User: The target is thiamine biosynthesis protein ThiS from a Thermoprotei archaeon: MPSLKVIHSYEIPPRIEVVEVKKGETLAEALYKMNIKYDAVIVAHEKEIVSDPKSFRIEKDTIIEILEILDGG

The starting nanobody, numbered sequentially, is: QVQLQESGGGLVQAGGSLRLSCAAAGRTSSIYLMGWFRQAPGKEREFVGTMRLSSGRTYYADSVKGRFIISRDNAKNTVYLQMNSLKPEDTAVYYCAAVALIEGTGLSKLYWGQGTQVTVSS

Predicted starting complex, target first:
Amino acid sequence: MPSLKVIHSYEIPPRIEVVEVKKGETLAEALYKMNIKYDAVIVAHEKEIVSDPKSFRIEKDTIIEILEILDGG
Amino acid sequence: QVQLQESGGGLVQAGGSLRLSCAAAGRTSSIYLMGWFRQAPGKEREFVGTMRLSSGRTYYADSVKGRFIISRDNAKNTVYLQMNSLKPEDTAVYYCAAVALIEGTGLSKLYWGQGTQVTVSS
Repeated sequence: MPSLKVIHSYEIPPRIEVVEVKKGETLAEALYKMNIKYDAVIVAHEKEIVSDPKSFRIEKDTIIEILEILDGG
Repeated sequence: QVQLQESGGGLVQAGGSLRLSCAAAGRTSSIYLMGWFRQAPGKEREFVGTMRLSSGRTYYADSVKGRFIISRDNAKNTVYLQMNSLKPEDTAVYYCAAVALIEGTGLSKLYWGQGTQVTVSS
């Protein structure tokens, strides 16, 4: 099972969470299991913004940064 | 520290075009990504598009692909959003965003501009 490392870089100090995910699980699904609504965060992966976490599939060990928590706008 | 200032918003007829600008100031050498989000009344702030500054590679939300174009000046301190074939559903406050590396940490920080209103009339 691939791992997902989530870095909460907006926190001081930064907080790291690591979870096991099913291969092909979406980032949106993985975040939901961590009590994070995918549309309430801005996420980076490999120095790019993840524009649609519902379409981002986790196929291998993956590291993401949560850059900001949005409060619904 | 990074400061972002948007300009170029306004009222435009459906089918028209508008060009937004975002000027970055401060410690701009650590910025690796610049782009745009937008927020319509009663909705979540949503991704519009970004540019990786090292390469100029762009990514767009599906709702704007083929209509919006991100470009930059030679110094990579100013990015633009060319909005073509505008629709009433493009009406929103448009926010410039920049993502910079925090020196010595390897982590990133997101910076926002103040927003500029775009209104598309039918």

Advisor: All structures and binding outcomes here are computational predictions, and none has been measured.

User: What do R52K and S108N do in the first round?

Advisor: They are predicted to destabilize the complex strongly. In the starting nanobody, Arg52 in CDR2 lies against target Lys47 and forms a salt bridge with target Glu48, while Ser108 in CDR3 hydrogen-bonds to target Glu65 through both backbone and side chain. The variant cannot be placed reliably, so its contacts are unknown. The starting design remains the parent, the best so far.

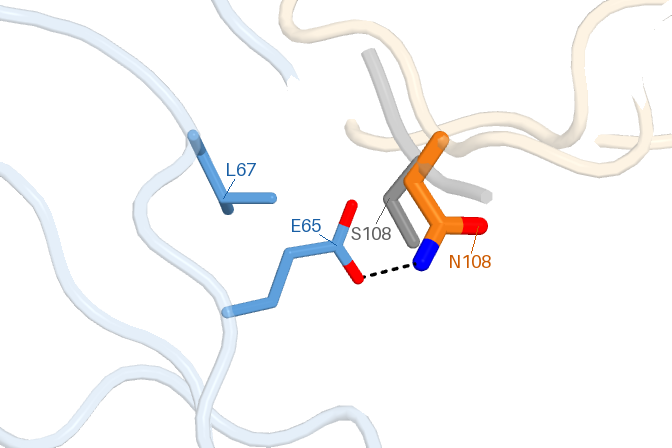
S108N near target Glu65 and Leu67, with the old side chain gray, the new one orange and target residues blue. Throughout, dashed lines are the polar contacts of just the one model drawn; the text counts only contacts that most of the models share.

User: What about S108A with L110N?

Advisor: This pair is also predicted to destabilize the complex strongly. Alanine lacks the hydroxyl that binds target Glu65, and polar asparagine replaces a CDR3 leucine resting on target Ile42, Leu67 and Glu68. Either loss could matter, but no dependable binding mode emerges to separate them.

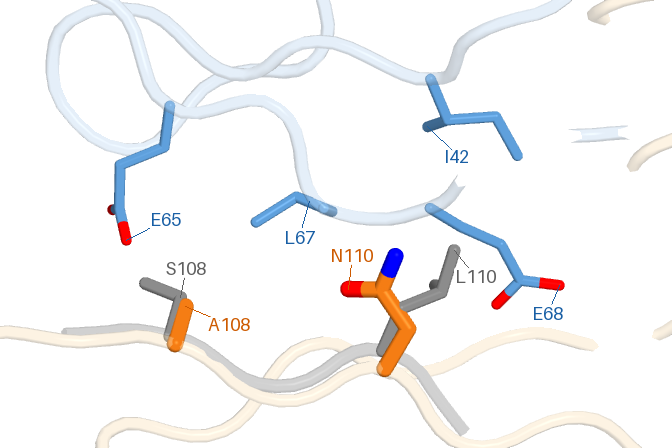
S108A and L110N overlaid on the parent's pose, beside target Ile42, Glu65, Leu67 and Glu68.

User: And S108T with L110I?

Advisor: A large destabilization is predicted. Thr108 still hydrogen-bonds to target Glu65, and Ile110 keeps leucine's partners, but the backbone bond from 108 disappears. Branching close to the backbone may shift the loop, though either substitution could be responsible.

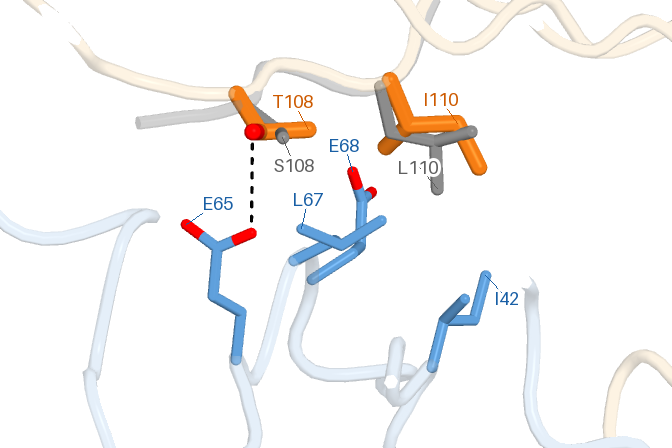
S108T and L110I with target Ile42, Glu65, Leu67 and Glu68.

User: In CDR1, how do Y32K and L33I fare?

Advisor: They are predicted to destabilize the complex greatly. The parent's Tyr32 leans on target Lys47, and its Leu33 on target Glu48 and Ile49. Putting a lysine beside Lys47 may cause repulsion, but the variant's placement is too uncertain to tell.

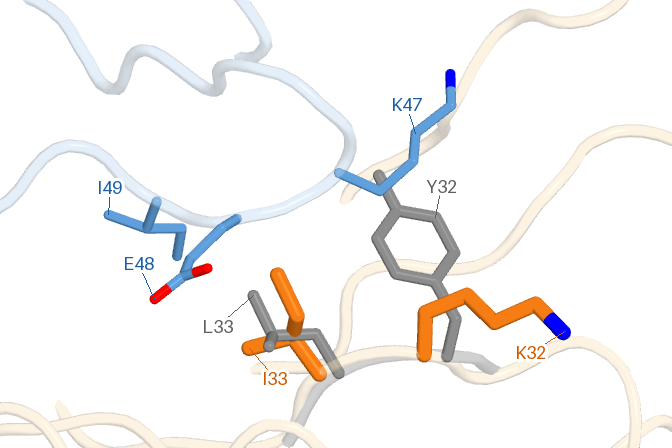
Y32K and L33I near target Lys47, Glu48 and Ile49.

User: What happens with L107M and S108G?

Advisor: The complex is predicted to be destabilized. Met107 in CDR3 keeps leucine's contacts with target Ile7 and Pro14 and adds Ser9, while the Gly108 backbone bonds to target Ser9 and Glu65. Losing serine's hydroxyl bond, or loosening the loop, may outweigh those additions.

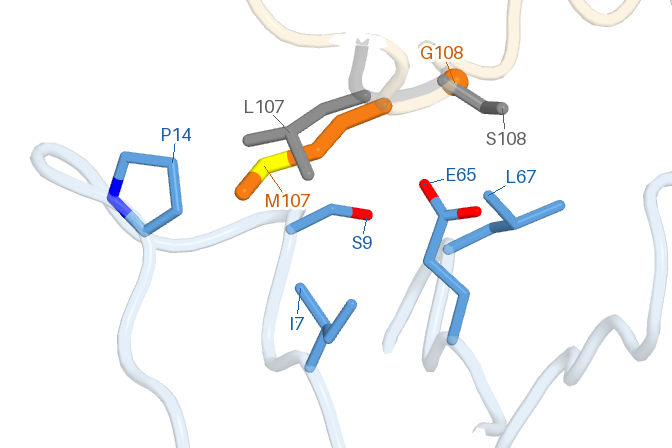
L107M and S108G with target Ile7, Ser9, Pro14, Glu65 and Leu67.

User: And L107E with S108T?

Advisor: They are predicted to destabilize the complex severely, and no reliable arrangement emerges. Glutamate would bring a charge to the nonpolar patch at target Ile7 and Pro14, a plausible penalty, although Thr108 also appeared in an earlier losing pair.

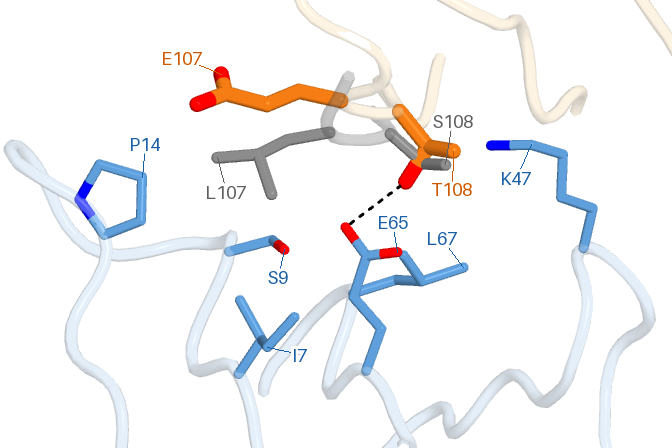
L107E and S108T near target Ile7, Pro14, Lys47 and Glu65.

User: What do G106D and L107F do?

Advisor: They are predicted to stabilize the complex. Phe107 retains target Ile7 and Pro14 and reaches Ile16, while Asp106 grazes target Glu65, where glycine had no lasting contact. Binder Tyr59 and Leu101 lose their contacts with target Glu48 and Lys47, respectively. Wider nonpolar coverage may explain the gain, but neither substitution is isolated. Both enter the parent.

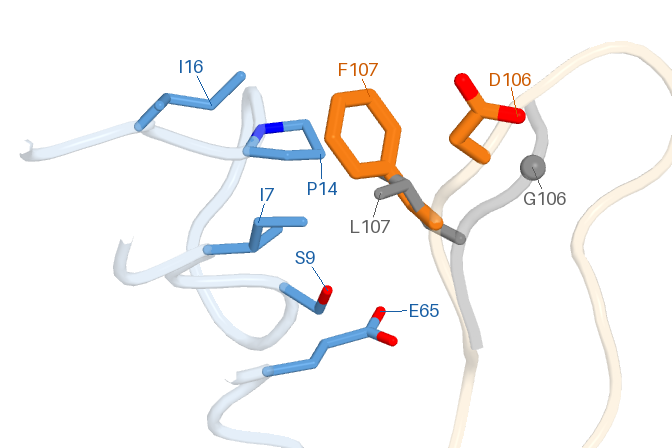
G106D and L107F with target Ile7, Pro14, Ile16 and Glu65.

User: How about Y32L and L33Y?

Advisor: The prediction is a strongly destabilized complex. The pair removes the ring beside target Lys47 and adds a bulkier one near target Glu48 and Ile49. Poor fit is possible, but there is no trustworthy structure to show it.

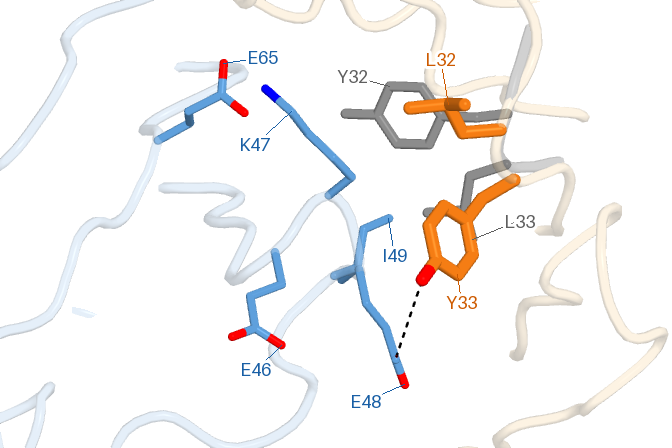
Y32L and L33Y near target Lys47, Glu48 and Ile49.

User: And Y59H with V99D?

Advisor: These are predicted to destabilize the complex sharply, leaving the binding mode unresolved. Tyr59 in CDR2 only brushes target Ser51, whereas Val99 in CDR3 sits against target Leu67. A charge facing that leucine seems the likelier problem.

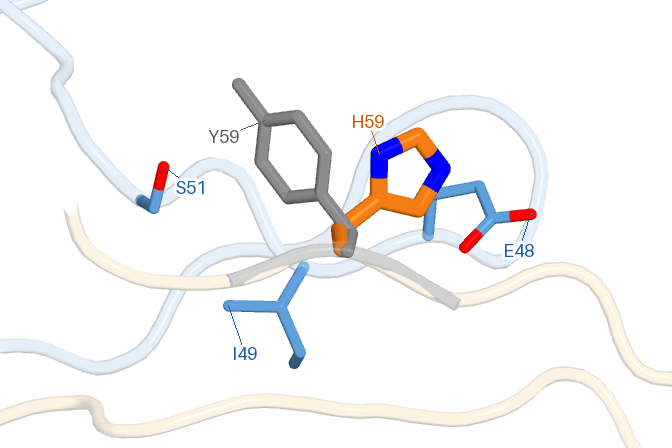
Y59H overlaid on the parent's pose, near target Glu48, Ile49 and Ser51.

User: What about V99L and K109R?

Advisor: This pair is predicted to stabilize the complex and is carried forward. The longer Leu99 spans target Ile49 and Leu67. Arg109 in CDR3 hydrogen-bonds to the backbone of target Ser9, where lysine had no persistent partner. Elsewhere, binder Asp106 gains a salt bridge and a backbone bond with target Lys47, binder Arg52 trades side-by-side contact with that lysine for a bond to its backbone, and binder Leu33 loosens. Either substitution could drive the gain.

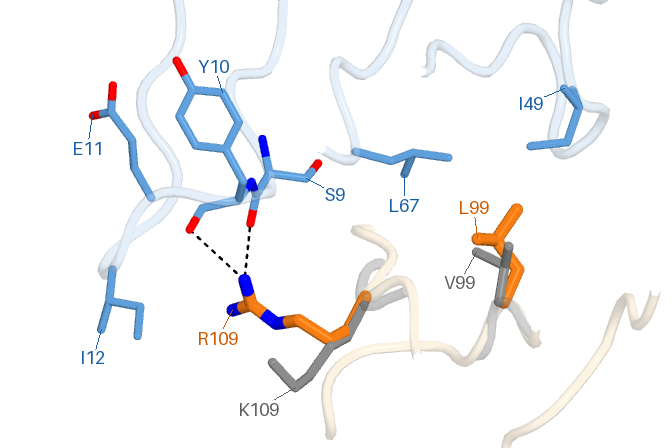
V99L and K109R with target Ser9, Tyr10, Ile49 and Leu67.

User: How do L33E and R52T fare?

Advisor: They are predicted to destabilize the complex strongly. Glu33 gains a bond to the backbone of target Ile49, but Thr52 loses arginine's salt bridge to target Glu48 and its bond to the Lys47 backbone. Removing a positive charge and adding a negative one probably suits the area around Glu48 poorly.

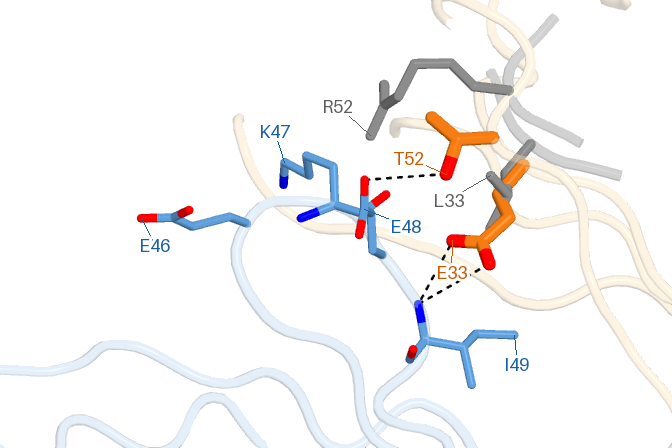
L33E and R52T with target Glu46, Lys47, Glu48 and Ile49.

User: And I102L with D106A?

Advisor: Destabilization is predicted. Leu102 in CDR3 gives up isoleucine's faint contact with target Ser9 and Pro14. Ala106 keeps the backbone bond to target Lys47 but cannot form the salt bridge. These losses may contribute, despite new hydrogen bonds from binder Ser108 and Trp112.

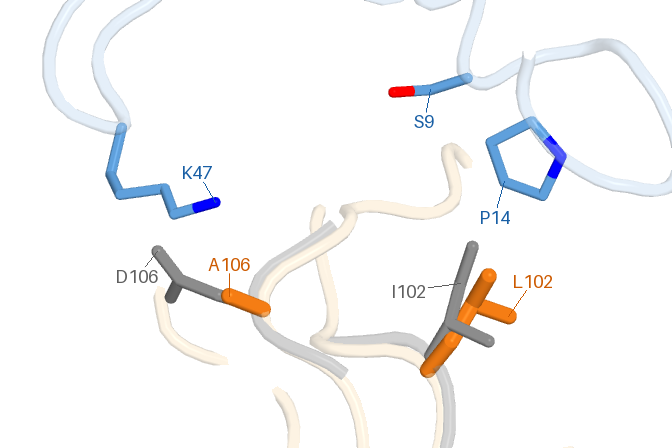
I102L and D106A with target Ser9, Pro14 and Lys47.

User: What do L33N and L99I do?

Advisor: They are predicted to destabilize the complex considerably. Asn33 skims the same target residues as leucine, and Ile99 still meets target Ile49 and Leu67. Binder Asp106 loses its hold on target Lys47 while CDR2 gains other bonds, which suggests a shifted fit, but the local contacts do not explain the drop.

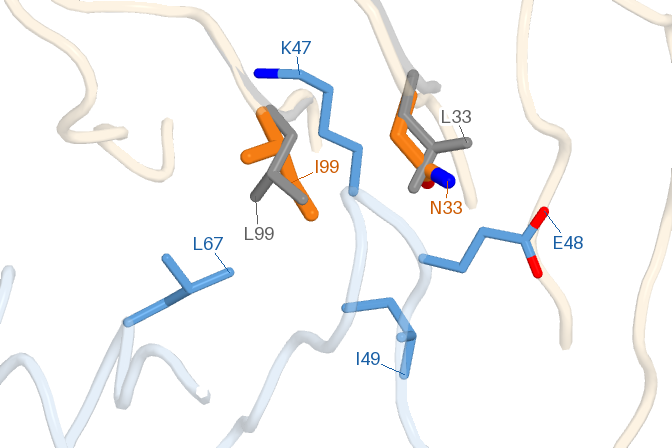
L33N and L99I with target Lys47, Glu48, Ile49 and Leu67.

User: What about D106P and R109Y?

Advisor: The complex is predicted to be greatly destabilized. Pro106 preserves the backbone bond to target Lys47 without the salt bridge. Tyr109 finds no steady partner, so arginine's bond to the backbone of target Ser9 is lost. This round cannot separate the two effects.

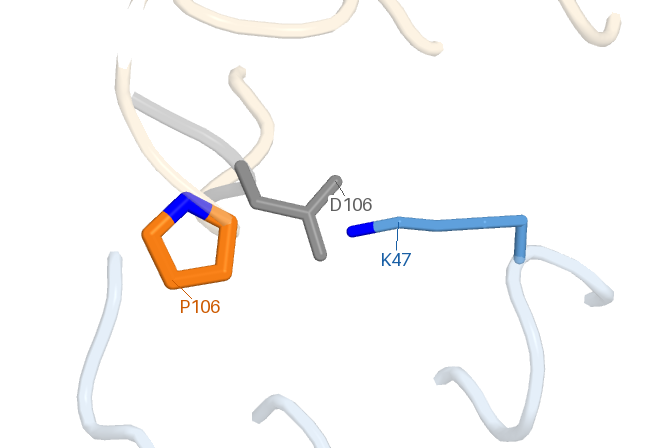
D106P beside target Lys47.

User: And Y32F with L110I?

Advisor: They are predicted to stabilize the complex, and both join the parent. Phe32 still lies against target Lys47, so tyrosine's hydroxyl seems dispensable. Ile110 keeps target Leu67 and Glu68 but leaves Ile42. Binder Phe37 now reaches target Ile49, binder Ser108 bonds to target Lys47 and binder Trp112 to target Glu68, while the Asp106 salt bridge disappears. The gain may come from this wider adjustment. It also casts suspicion on Thr108 in the third round, although that parent was different.

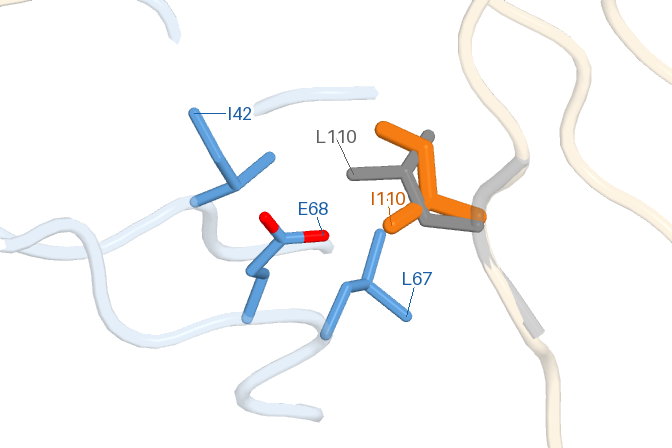
L110I with target Ile42, Leu67 and Glu68.

User: How do S108M and R109N fare?

Advisor: They are predicted to destabilize the complex strongly. Met108 lies against target Lys47, Glu65 and Leu67 and keeps its backbone bond, but loses serine's side-chain bonds to Lys47 and Glu65. The shorter Asn109 no longer holds target Ser9. Added nonpolar contact apparently cannot replace these polar links.

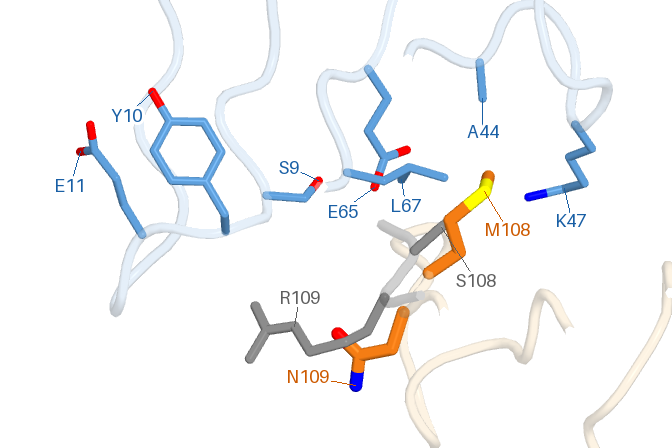
S108M and R109N with target Ser9, Lys47, Glu65 and Leu67.

User: What happens with D106P and F107L?

Advisor: They are predicted to leave stability about unchanged, so the parent stays. Pro106 keeps the backbone bond to target Lys47, and Leu107 covers target Ile7 and Pro14, as phenylalanine does in this parent. Neither the charge nor the ring seems essential here, which makes Tyr109 the likelier cause of the earlier loss with Pro106.

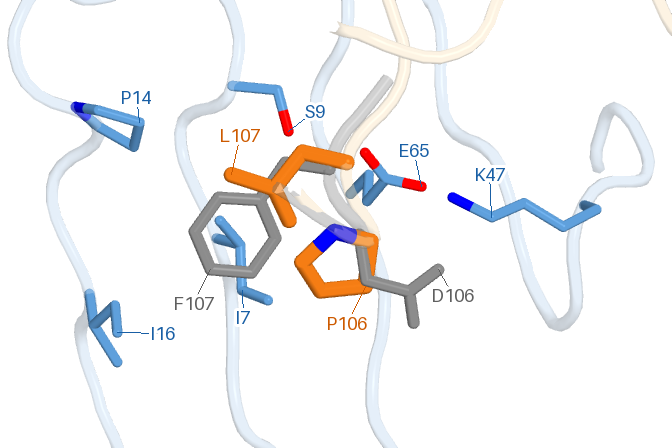
D106P and F107L with target Ile7, Pro14, Ile16 and Lys47.

User: And D106P with F107G?

Advisor: This pair is predicted to destabilize the complex. Pro106 keeps its backbone bond and now meets target Ile7, but Gly107 makes only glancing contacts and leaves target Pro14. The previous variant differs only in having leucine at 107, so the loss traces to glycine, probably through missing nonpolar bulk or added flexibility.

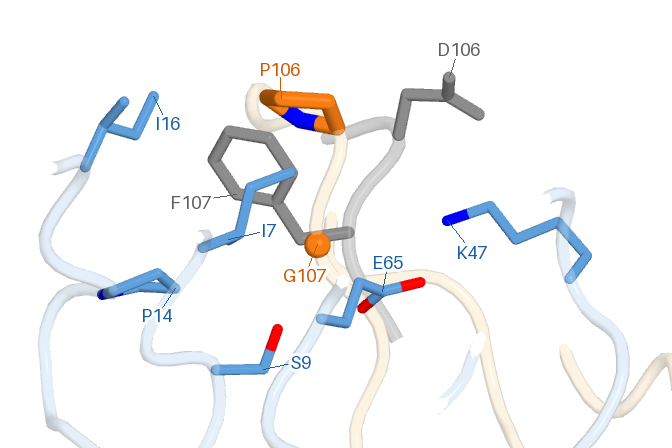
D106P and F107G with target Ile7, Ser9, Pro14 and Lys47.

User: Which design comes out best?

Advisor: The one carrying Y32F, V99L, G106D, L107F, K109R and L110I. It is predicted to form a much more stable complex than the starting nanobody, with a confidently modelled interface.

Its sequence is: QVQLQESGGGLVQAGGSLRLSCAAAGRTSSIFLMGWFRQAPGKEREFVGTMRLSSGRTYYADSVKGRFIISRDNAKNTVYLQMNSLKPEDTAVYYCAALALIEGTDFSRIYWGQGTQVTVSS

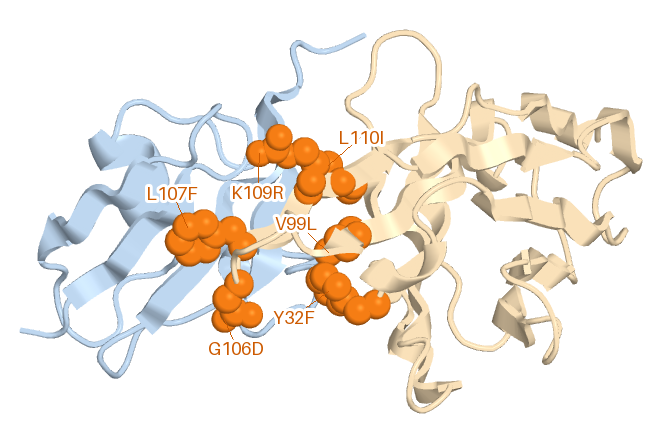
The final complex, with the target pale blue, the binder pale orange and side chains that differ from the start as orange spheres.

User: What does this target want from a binder?

Advisor: The predictions favor nonpolar side chains over its hydrophobic patches: leucine at binder position 99 against target Ile49 and Leu67, phenylalanine or leucine at 107 against target Ile7 and Pro14, and isoleucine or leucine at 110 against target Leu67 and Glu68. The binder's framework adds Phe37, Phe47 and Trp112 across target Ile42, Ile49, Ser51 and Glu68, plus Glu44 at target Asp39 and Gly72, though none of these was varied.

Around those patches, they favor specific polar partners: binder Arg52 for target Glu48 and the Lys47 backbone, binder Ser108 for target Glu65 and Lys47, and binder Arg109 for the backbone of target Ser9. An aromatic ring at binder position 32 suits target Lys47, while 106 holds that lysine through its backbone and seems more tolerant.

The predictions argue against negative charge at binder positions 99 and 107, glycine at 107, and replacing Leu33, Arg52, Ser108 or Arg109. Because the substitutions came in pairs, most of these preferences for single positions remain inferences.